Researcher: How does a nanobody grip a helical surface where charged side chains, which favor water, lie among hydrophobic ones, which favor burial? The target is a HEPN domain-containing protein from Thermoprotei.

Target sequence: MSSMSLIEVMQQRSRKFYEYALRALERGDYDMVMFMCEQAAQLRLKALLLRMLGFTPRSHQLRELLGTLLKTIERFGKPELAREVQNFVDEYREDLRALEEAYTGSRYLAGVYEEDASEAVRVVENLFKLIEVIENNVFS

Starting nanobody: QVQLVESGGALVQPGGSLRLSCAASGFAIKFYDARWYRQAPGKEREWVAGMKAKDGSTSYEDSVKGRFTISRDDARNTVYLQMNSLKPEDTAVYYCNVDTFRNYWGQGTQVTVSS

Backbone model:
Amino acid sequence: MSSMSLIEVMQQRSRKFYEYALRALERGDYDMVMFMCEQAAQLRLKALLLRMLGFTPRSHQLRELLGTLLKTIERFGKPELAREVQNFVDEYREDLRALEEAYTGSRYLAGVYEEDASEAVRVVENLFKLIEVIENNVFS
Amino acid sequence: QVQLVESGGALVQPGGSLRLSCAASGFAIKFYDARWYRQAPGKEREWVAGMKAKDGSTSYEDSVKGRFTISRDDARNTVYLQMNSLKPEDTAVYYCNVDTFRNYWGQGTQVTVSS
């Protein structure tokens, strides 16, 4: 019987959402790509924050979670690493907003194009890279 | 503003040495895997050397093993490629690559090995 921790469950579910997003992209189901990318990102961020803080933040907003992550890293005494989080947010601010809208409201809107969906997948991939950087420098 | 700037390319005689630099600004290079690539005239770009951020481990393309060394200076935010025992077949534009959020590349620096 699996005895996976909540952190491990969230990580696994995040990877499944990412994998589903790739399949949706292949099928041209771009609104679902946006939703699945948002879920992958949110779960992965909450898993990291649970690991760092011992609890999950209330927010479902990606930029609020990233802001909490940045402040948490600063409190861990790692300002260079916190700067990398800020760099990520600055680079992808509009994409993060679009993902948040996909989660809360945009699922009823027309006009998600392949370009938007492809970029969302790249944002999630790069978020996962950022999280791995943080894990390697906080927990090792 | 994220930037990678390569420098150090020159004309050098066979058997000579050069040190290439890849200076990063806007991010801390130590957090990311770094790689050198090269592109000779009429050929596709090829990987030359890499360094992993996690443990600093290095790897090299077979034809440069023992002659080239990748290294990093975190205080200078710079990656280096030390090239020794240079051969005419090492003539190429050398590119720095850092595996960040946007997979950054430098502009390239020309190395020419000729008598």

Modeller: It has to cover the greasy parts while leaving the charges with partners or solvent. All structures and binding effects here are computed, and none is measured. Numbering runs sequentially along each chain, without an antibody scheme. The binder meets the target mainly through its CDR1 and CDR3 loops, and each step is compared with the best design so far.

Researcher: The first step is Y32L+F101R+R102Y. In CDR1, Tyr32 hydrogen-bonds to target Glu84 and touches Val133. In CDR3, Phe101 lies against target Asn87, Phe88, Tyr92 and Asn126, and Arg102 forms a salt bridge with target Glu91. Stronger binder, weaker binder, or no change?

Modeller: Much weaker, by prediction, with no reliable placement on the target. Losing a hydroxyl, putting charge beside aromatic rings and removing a salt bridge could each contribute.

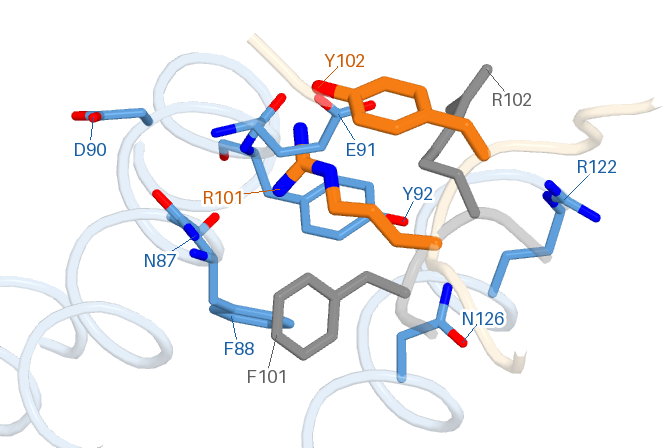
F101R and R102Y overlaid on the earlier pose near target Phe88, Glu91 and Tyr92, with old side chains gray, new ones orange and target residues blue. In every panel, a dashed line is a polar contact in that particular model; the text counts only contacts that most of the models share.

Researcher: F101M+Y104H replaces that same phenylalanine and a CDR3 tyrosine with no stable target contact. Would you expect it to loosen the hold?

Modeller: Yes, the predicted hold loosens. Met101 keeps target Phe88 and Asn126 but loses Asn87 and Tyr92, and His104 makes no lasting contact. A flexible chain probably covers this patch less well than a ring, though His104 may share the blame.

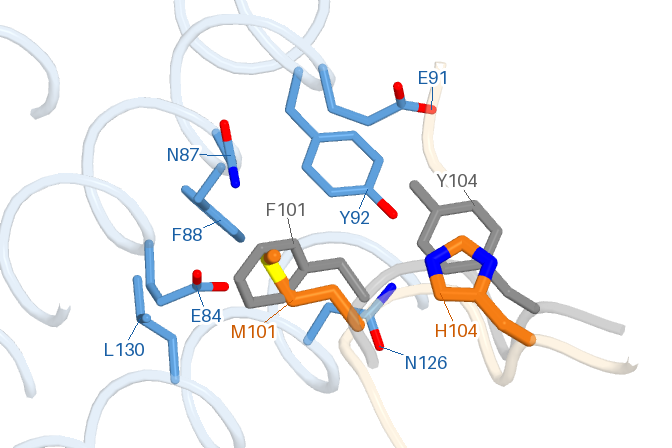
F101M and Y104H, with target Asn87, Phe88, Tyr92 and Asn126.

Researcher: Thr100 in CDR3 only grazes target Lys129. What does T100I do to binding?

Modeller: It leaves predicted binding about unchanged. Ile100 merely brushes target Asn126 and Lys129, so its extra hydrocarbon apparently finds little to bury. The starting design stays.

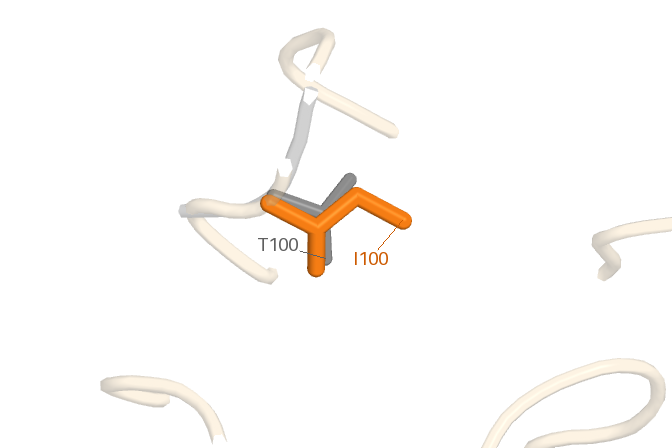
T100I, with no target residue near enough to draw.

Researcher: G26W+Y32S+F101L changes Tyr32, Phe101 and CDR1's Gly26, whose backbone hydrogen-bonds to target Asn87. Is it stronger, weaker or the same?

Modeller: Far weaker in the prediction, which finds no trustworthy pose. Two interface rings disappear and a flexible glycine becomes bulky, so the cause cannot be singled out.

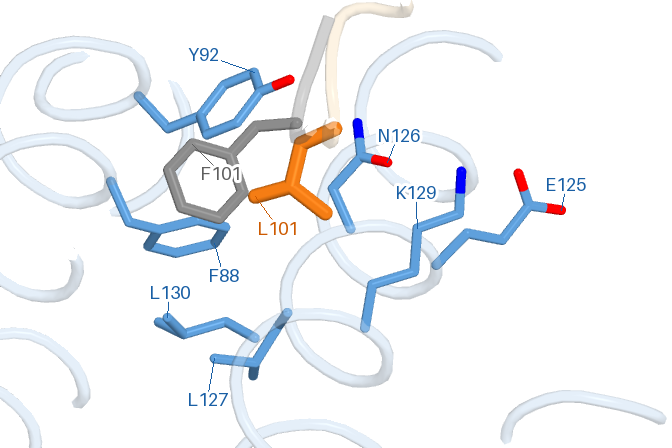
F101L overlaid on the earlier pose, near target Phe88, Tyr92 and Leu130.

Researcher: In CDR1, Lys30 pairs with target Glu80, and Phe31 rests against target Glu80, Leu81, Glu84, Val133 and Asn137. Does K30S+F31W+R102Y, which also replaces Glu91's partner, loosen the hold?

Modeller: Yes, the expected loss is large, and the complex is too uncertain to read. Removing positive charges that face glutamates is a plausible cause, as is crowding by tryptophan.

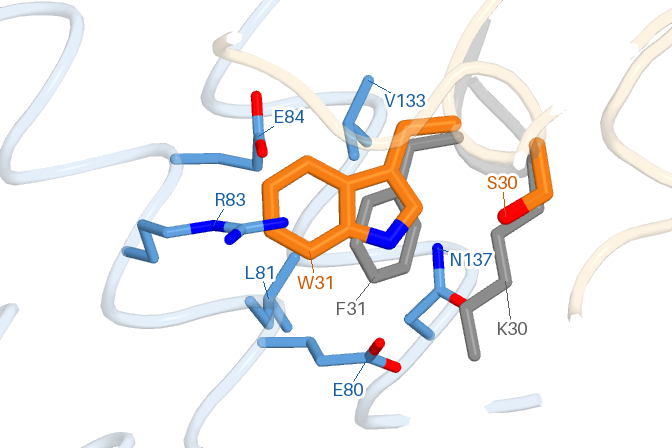
F31W and K30S overlaid on the earlier pose, near target Glu80, Leu81 and Val133.

Researcher: Explain A28S+I29A+F101W. In CDR1, the Ala28 backbone bonds to target Glu84 and Ile29 has no regular partner, while Phe101 sits by target Phe88 and Tyr92.

Modeller: It enhances predicted binding and becomes the best design so far. Ser28 adds a hydrogen bond to target Arg83, and Ala29 stays off the target. Trp101 reaches further, to target Glu91 and Leu130, though the backbone bond to Tyr92 goes. So do binder Lys54's contact with target Asn136 and binder Asp99's salt bridge with target Lys129. The broader ring and new hydroxyl may outweigh those losses, but no substitution is isolated.

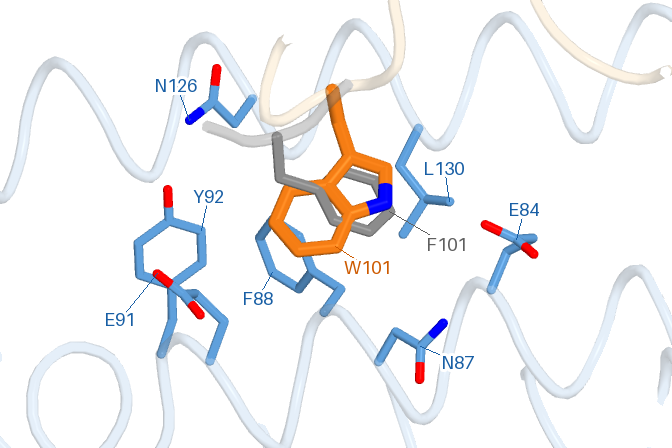
F101W, with target Phe88, Glu91, Tyr92 and Leu130.

Researcher: Asn103 in CDR3 has no persistent target contact. Where does N103S fall: stronger, weaker or unchanged?

Modeller: Stronger, as modelled, so it is carried forward. Ser103 has no persistent contact either, which leaves the gain unexplained. An effect on loop shape is possible.

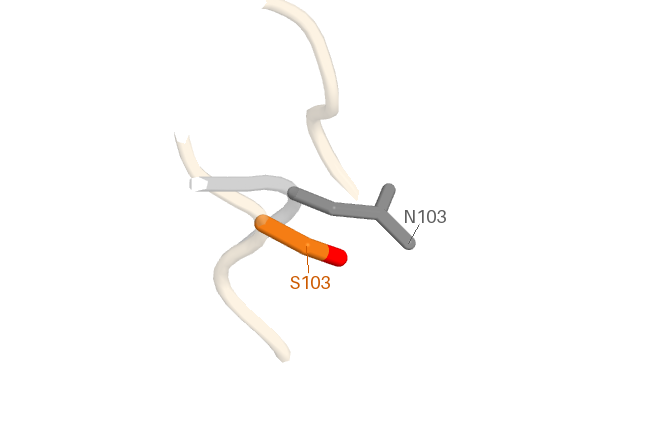
N103S, with no target residue within drawing range.

Researcher: F31L+K54N alters the ring beside target Leu81 and Val133, plus CDR2's Lys54, which in the current model touches target Asn136 again. Would the hold loosen?

Modeller: Yes, sharply, according to the prediction. Leu31 retains only target Glu80 and Leu81, and Asn54 loses contact. Binder Ser28 trades its backbone bond with target Glu84 for contact with Glu80. Leucine may be unable to span the two helices as phenylalanine does, although Lys54 changes too.

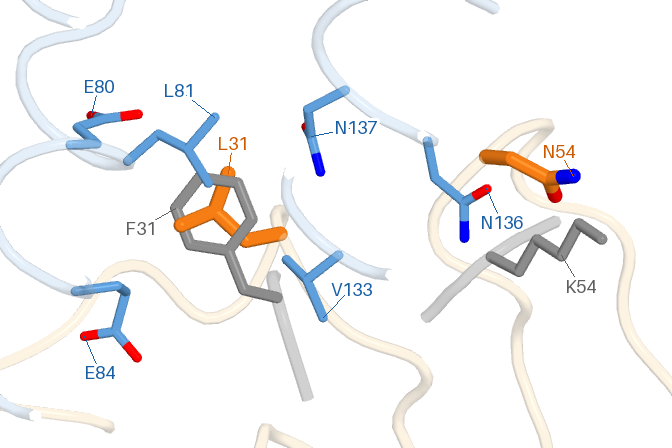
F31L and K54N, with target Leu81, Val133, Asn136 and Asn137.

Researcher: Tyr32 leans against target Glu84 and hydrogen-bonds to it. How does Y32H affect binding?

Modeller: It greatly impairs predicted binding. His32 keeps both interactions, and the only loss is binder Trp101's contact with target Glu91. That hardly explains so large a drop, and it shows that keeping a hydrogen bond does not make two rings interchangeable.

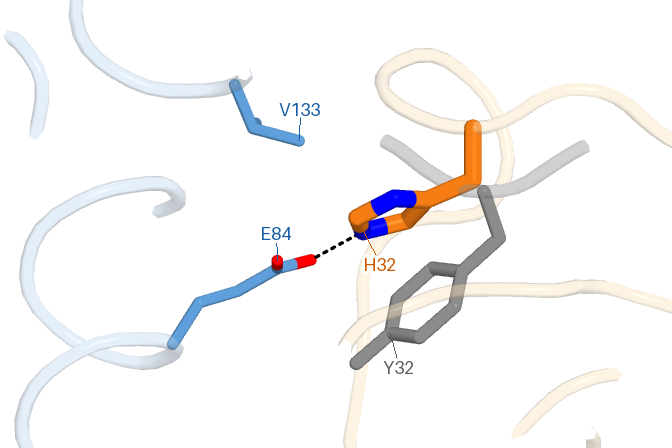
Y32H, with target Glu84 and Val133.

Researcher: Trp101 now hydrogen-bonds to target Glu84 and contacts a patch including Phe88, Tyr92, Lys129 and Leu130. Does W101D make a stronger, weaker or equal binder?

Modeller: A much weaker one is predicted. The pose changes, leaving Asp101 just skimming target Met4 and Leu6. A small carboxylate probably suits neither the hydrophobic patch nor the glutamates bordering it.

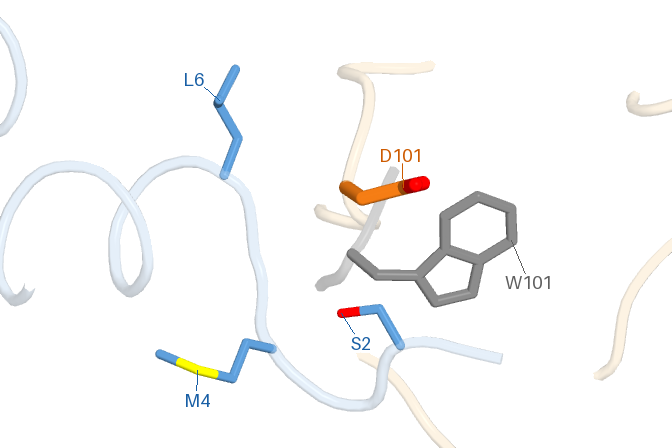
W101D near target Met4 and Leu6, with the old binder overlaid on the new pose.

Researcher: G26Y+W101T replaces that tryptophan and the glycine bonded to target Asn87. Should the grip slacken?

Modeller: Yes, the computed grip is far looser. Tyr26 preserves the bond to Asn87. Thr101 makes backbone bonds to target Tyr92 and Asn126 but nestles only against Phe88. Backbone bonds seem a poor replacement for ring surface, though Tyr26 may also cost something.

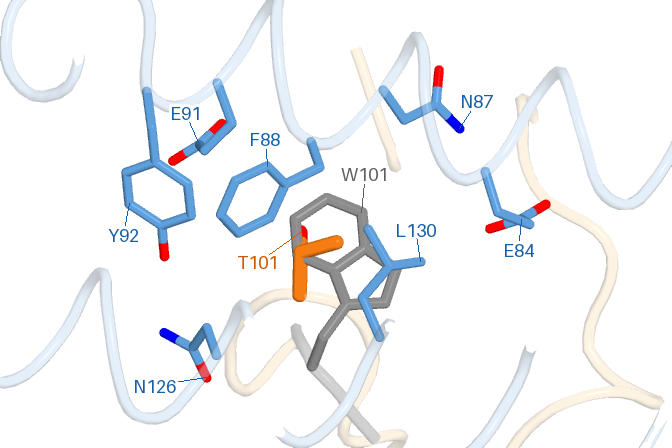
W101T, with target Phe88, Tyr92, Asn126 and Leu130.

Researcher: Phe27 in CDR1 lightly brushes target Arg83, Glu84 and Asn87. What is the effect of F27W?

Modeller: It impairs predicted binding. Trp27 makes the same faint contacts, so they offer no explanation. The larger ring might disturb the loop's own packing.

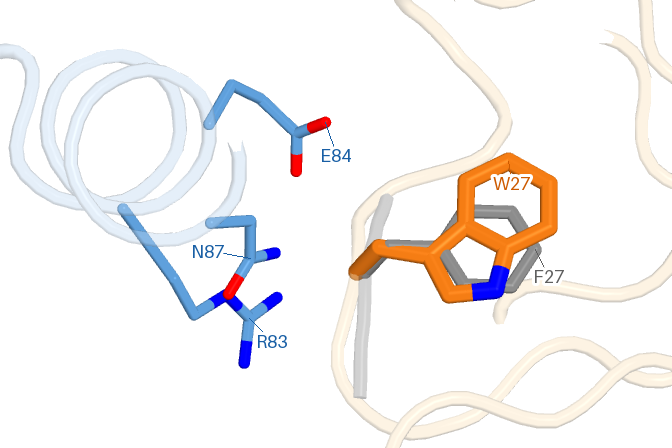
F27W, with target Arg83, Glu84 and Asn87.

Researcher: F31V+W101M+R102L changes the rings facing target Leu81 and Phe88, and the arginine paired with Glu91. Stronger, weaker or no change?

Modeller: Predicted to be far weaker, without a credible pose. All the replacements are hydrophobic, which suggests that greasiness alone cannot stand in for shape and charge pairing.

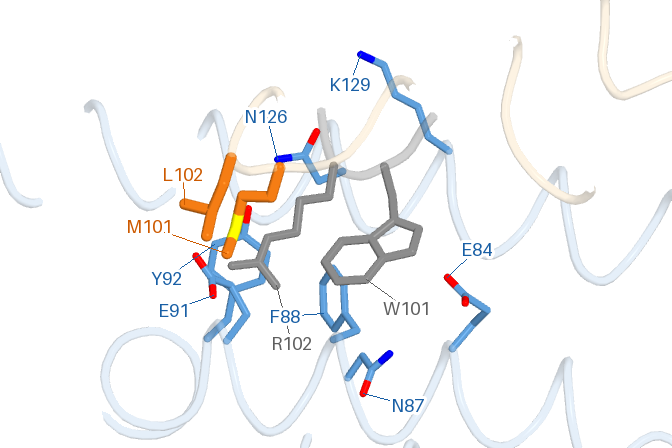
W101M and R102L overlaid on the earlier pose, near target Phe88, Glu91 and Tyr92.

Researcher: Lys52 in CDR2 has no stable target contact, and Thr100 skims target Lys129 and Val133. Would K52S+T100M loosen the hold?

Modeller: No, the predicted hold tightens, making this the best design so far. Met100 settles against target Leu130 and Val133, while Ser52 stays clear. Methionine's long, unbranched chain may reach a hydrophobic surface that threonine and isoleucine miss. However, isoleucine appeared in an earlier background, and Ser52 could contribute.

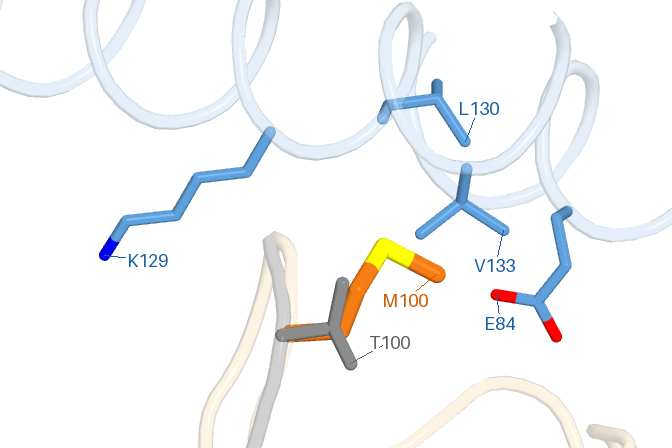
T100M, with target Lys129, Leu130 and Val133.

Researcher: Explain S28I+F31I+Y32F. Ser28 bonds to target Arg83 and Glu84, Phe31 spans target Leu81 and Val133, and Tyr32 bonds to Glu84.

Modeller: It severely impairs modelled binding. Ile28 and Ile31 touch only target Glu80, and Phe32 meets Glu84 without a hydrogen bond. Binder Met100 gains contact with Glu84, but binder Lys30 loses its salt bridge. The likely costs are charged residues stripped of polar partners and a smaller side chain at 31.

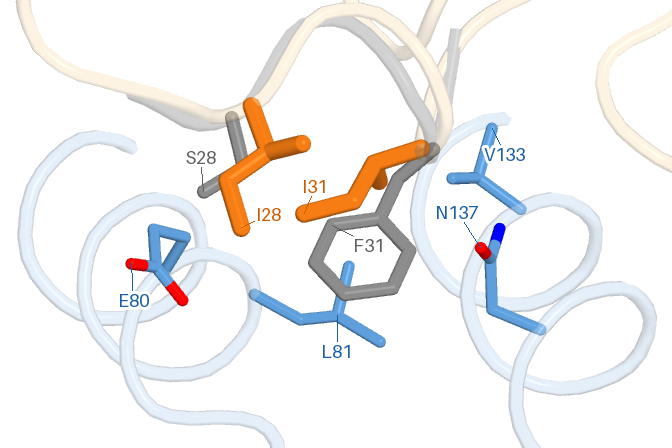
F31I and S28I near target Glu80, Leu81 and Val133, with the old binder overlaid on the new pose.

Researcher: S28R+K30M+R102P replaces that serine and the binder's salt-bridge partners for target Glu80 and Glu91. Is the result stronger, weaker or unchanged?

Modeller: Much weaker, the prediction says. Arg28 takes over Glu80 and keeps the backbone bond to Glu84, but Met30 and Pro102 make no lasting contact. Binder Tyr32 gains target Val133, while Met100 loses Leu130 and Val133, and Trp101 loses its bond to Glu84. Proline may distort CDR3, outweighing the replacement salt bridge.

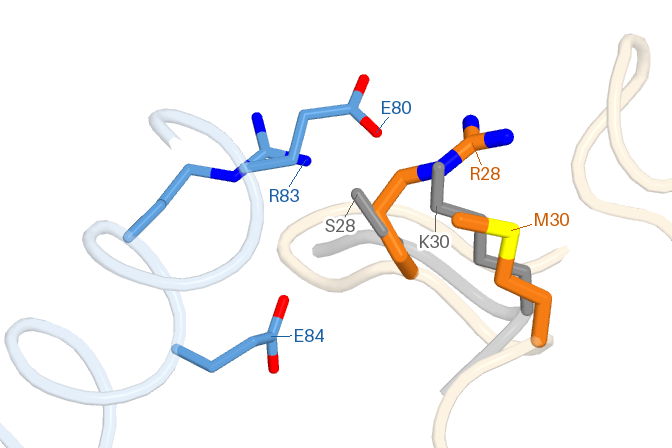
S28R and K30M, with target Glu80, Arg83 and Glu84.

Researcher: F27H+S28D+F31V changes the ring grazing target Asn87, the serine bonded to Arg83 and the ring against Leu81. Do you expect a looser hold?

Modeller: Yes, far looser by prediction, with no dependable pose. Aspartate could pair with target Arg83, but Glu80 and Glu84 may repel it. Valine also offers much less surface than phenylalanine.

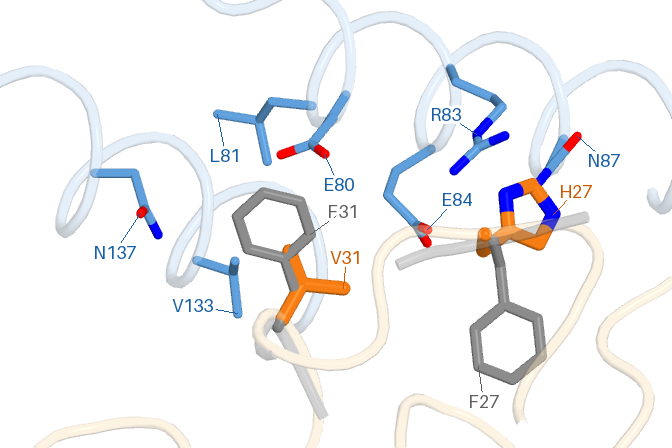
F27H and F31V overlaid on the earlier pose, near target Leu81, Asn87 and Val133.

Researcher: Tyr32 still rests against target Glu84 and bonds to it. What does Y32R do?

Modeller: It strongly impairs predicted binding, and no convincing complex emerges. Opposite charge is apparently not enough. Taken with histidine, this suggests that the position depends on tyrosine's particular shape and hydroxyl placement.

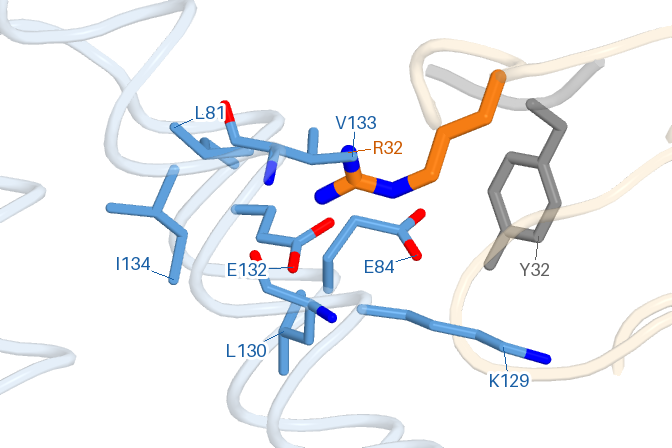
Y32R overlaid on the earlier pose, near target Glu84, Lys129 and Val133.

Researcher: Which design comes out best overall?

Modeller: The one carrying A28S+I29A+K52S+T100M+F101W+N103S. It is predicted to bind far better than the start, with a confidently modelled interface.

Final nanobody: QVQLVESGGALVQPGGSLRLSCAASGFSAKFYDARWYRQAPGKEREWVAGMSAKDGSTSYEDSVKGRFTISRDDARNTVYLQMNSLKPEDTAVYYCNVDMWRSYWGQGTQVTVSS

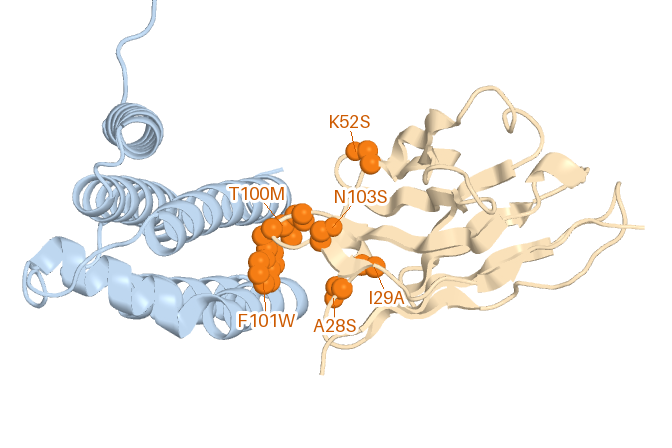
The final complex, with the target pale blue, the binder pale orange and side chains that differ from the start as orange spheres.

Researcher: What does this target want from a binder?

Modeller: The predictions favor aromatic rings supported by well-placed polar partners. Binder position 101 suits a large ring, with tryptophan covering target Phe88, Tyr92 and Leu130. Binder Phe31 spans target Leu81 and Val133, and a long hydrophobic chain such as Met100 reaches Leu130 and Val133. Position 32 favors tyrosine, bonded to target Glu84.

Around these, the favored design keeps binder Lys30 and Arg102 paired with target Glu80 and Glu91, a small hydroxyl at 28 for target Arg83, and the Gly26 backbone bonded to target Asn87. Serine is also favored at 103, for unclear reasons.

Single substitutions argue against aspartate at 101, histidine or arginine at 32, and tryptophan at 27. Combined substitutions suggest, less directly, that a design should also avoid shrinking the rings at 31 and 101 or giving up the flanking salt bridges.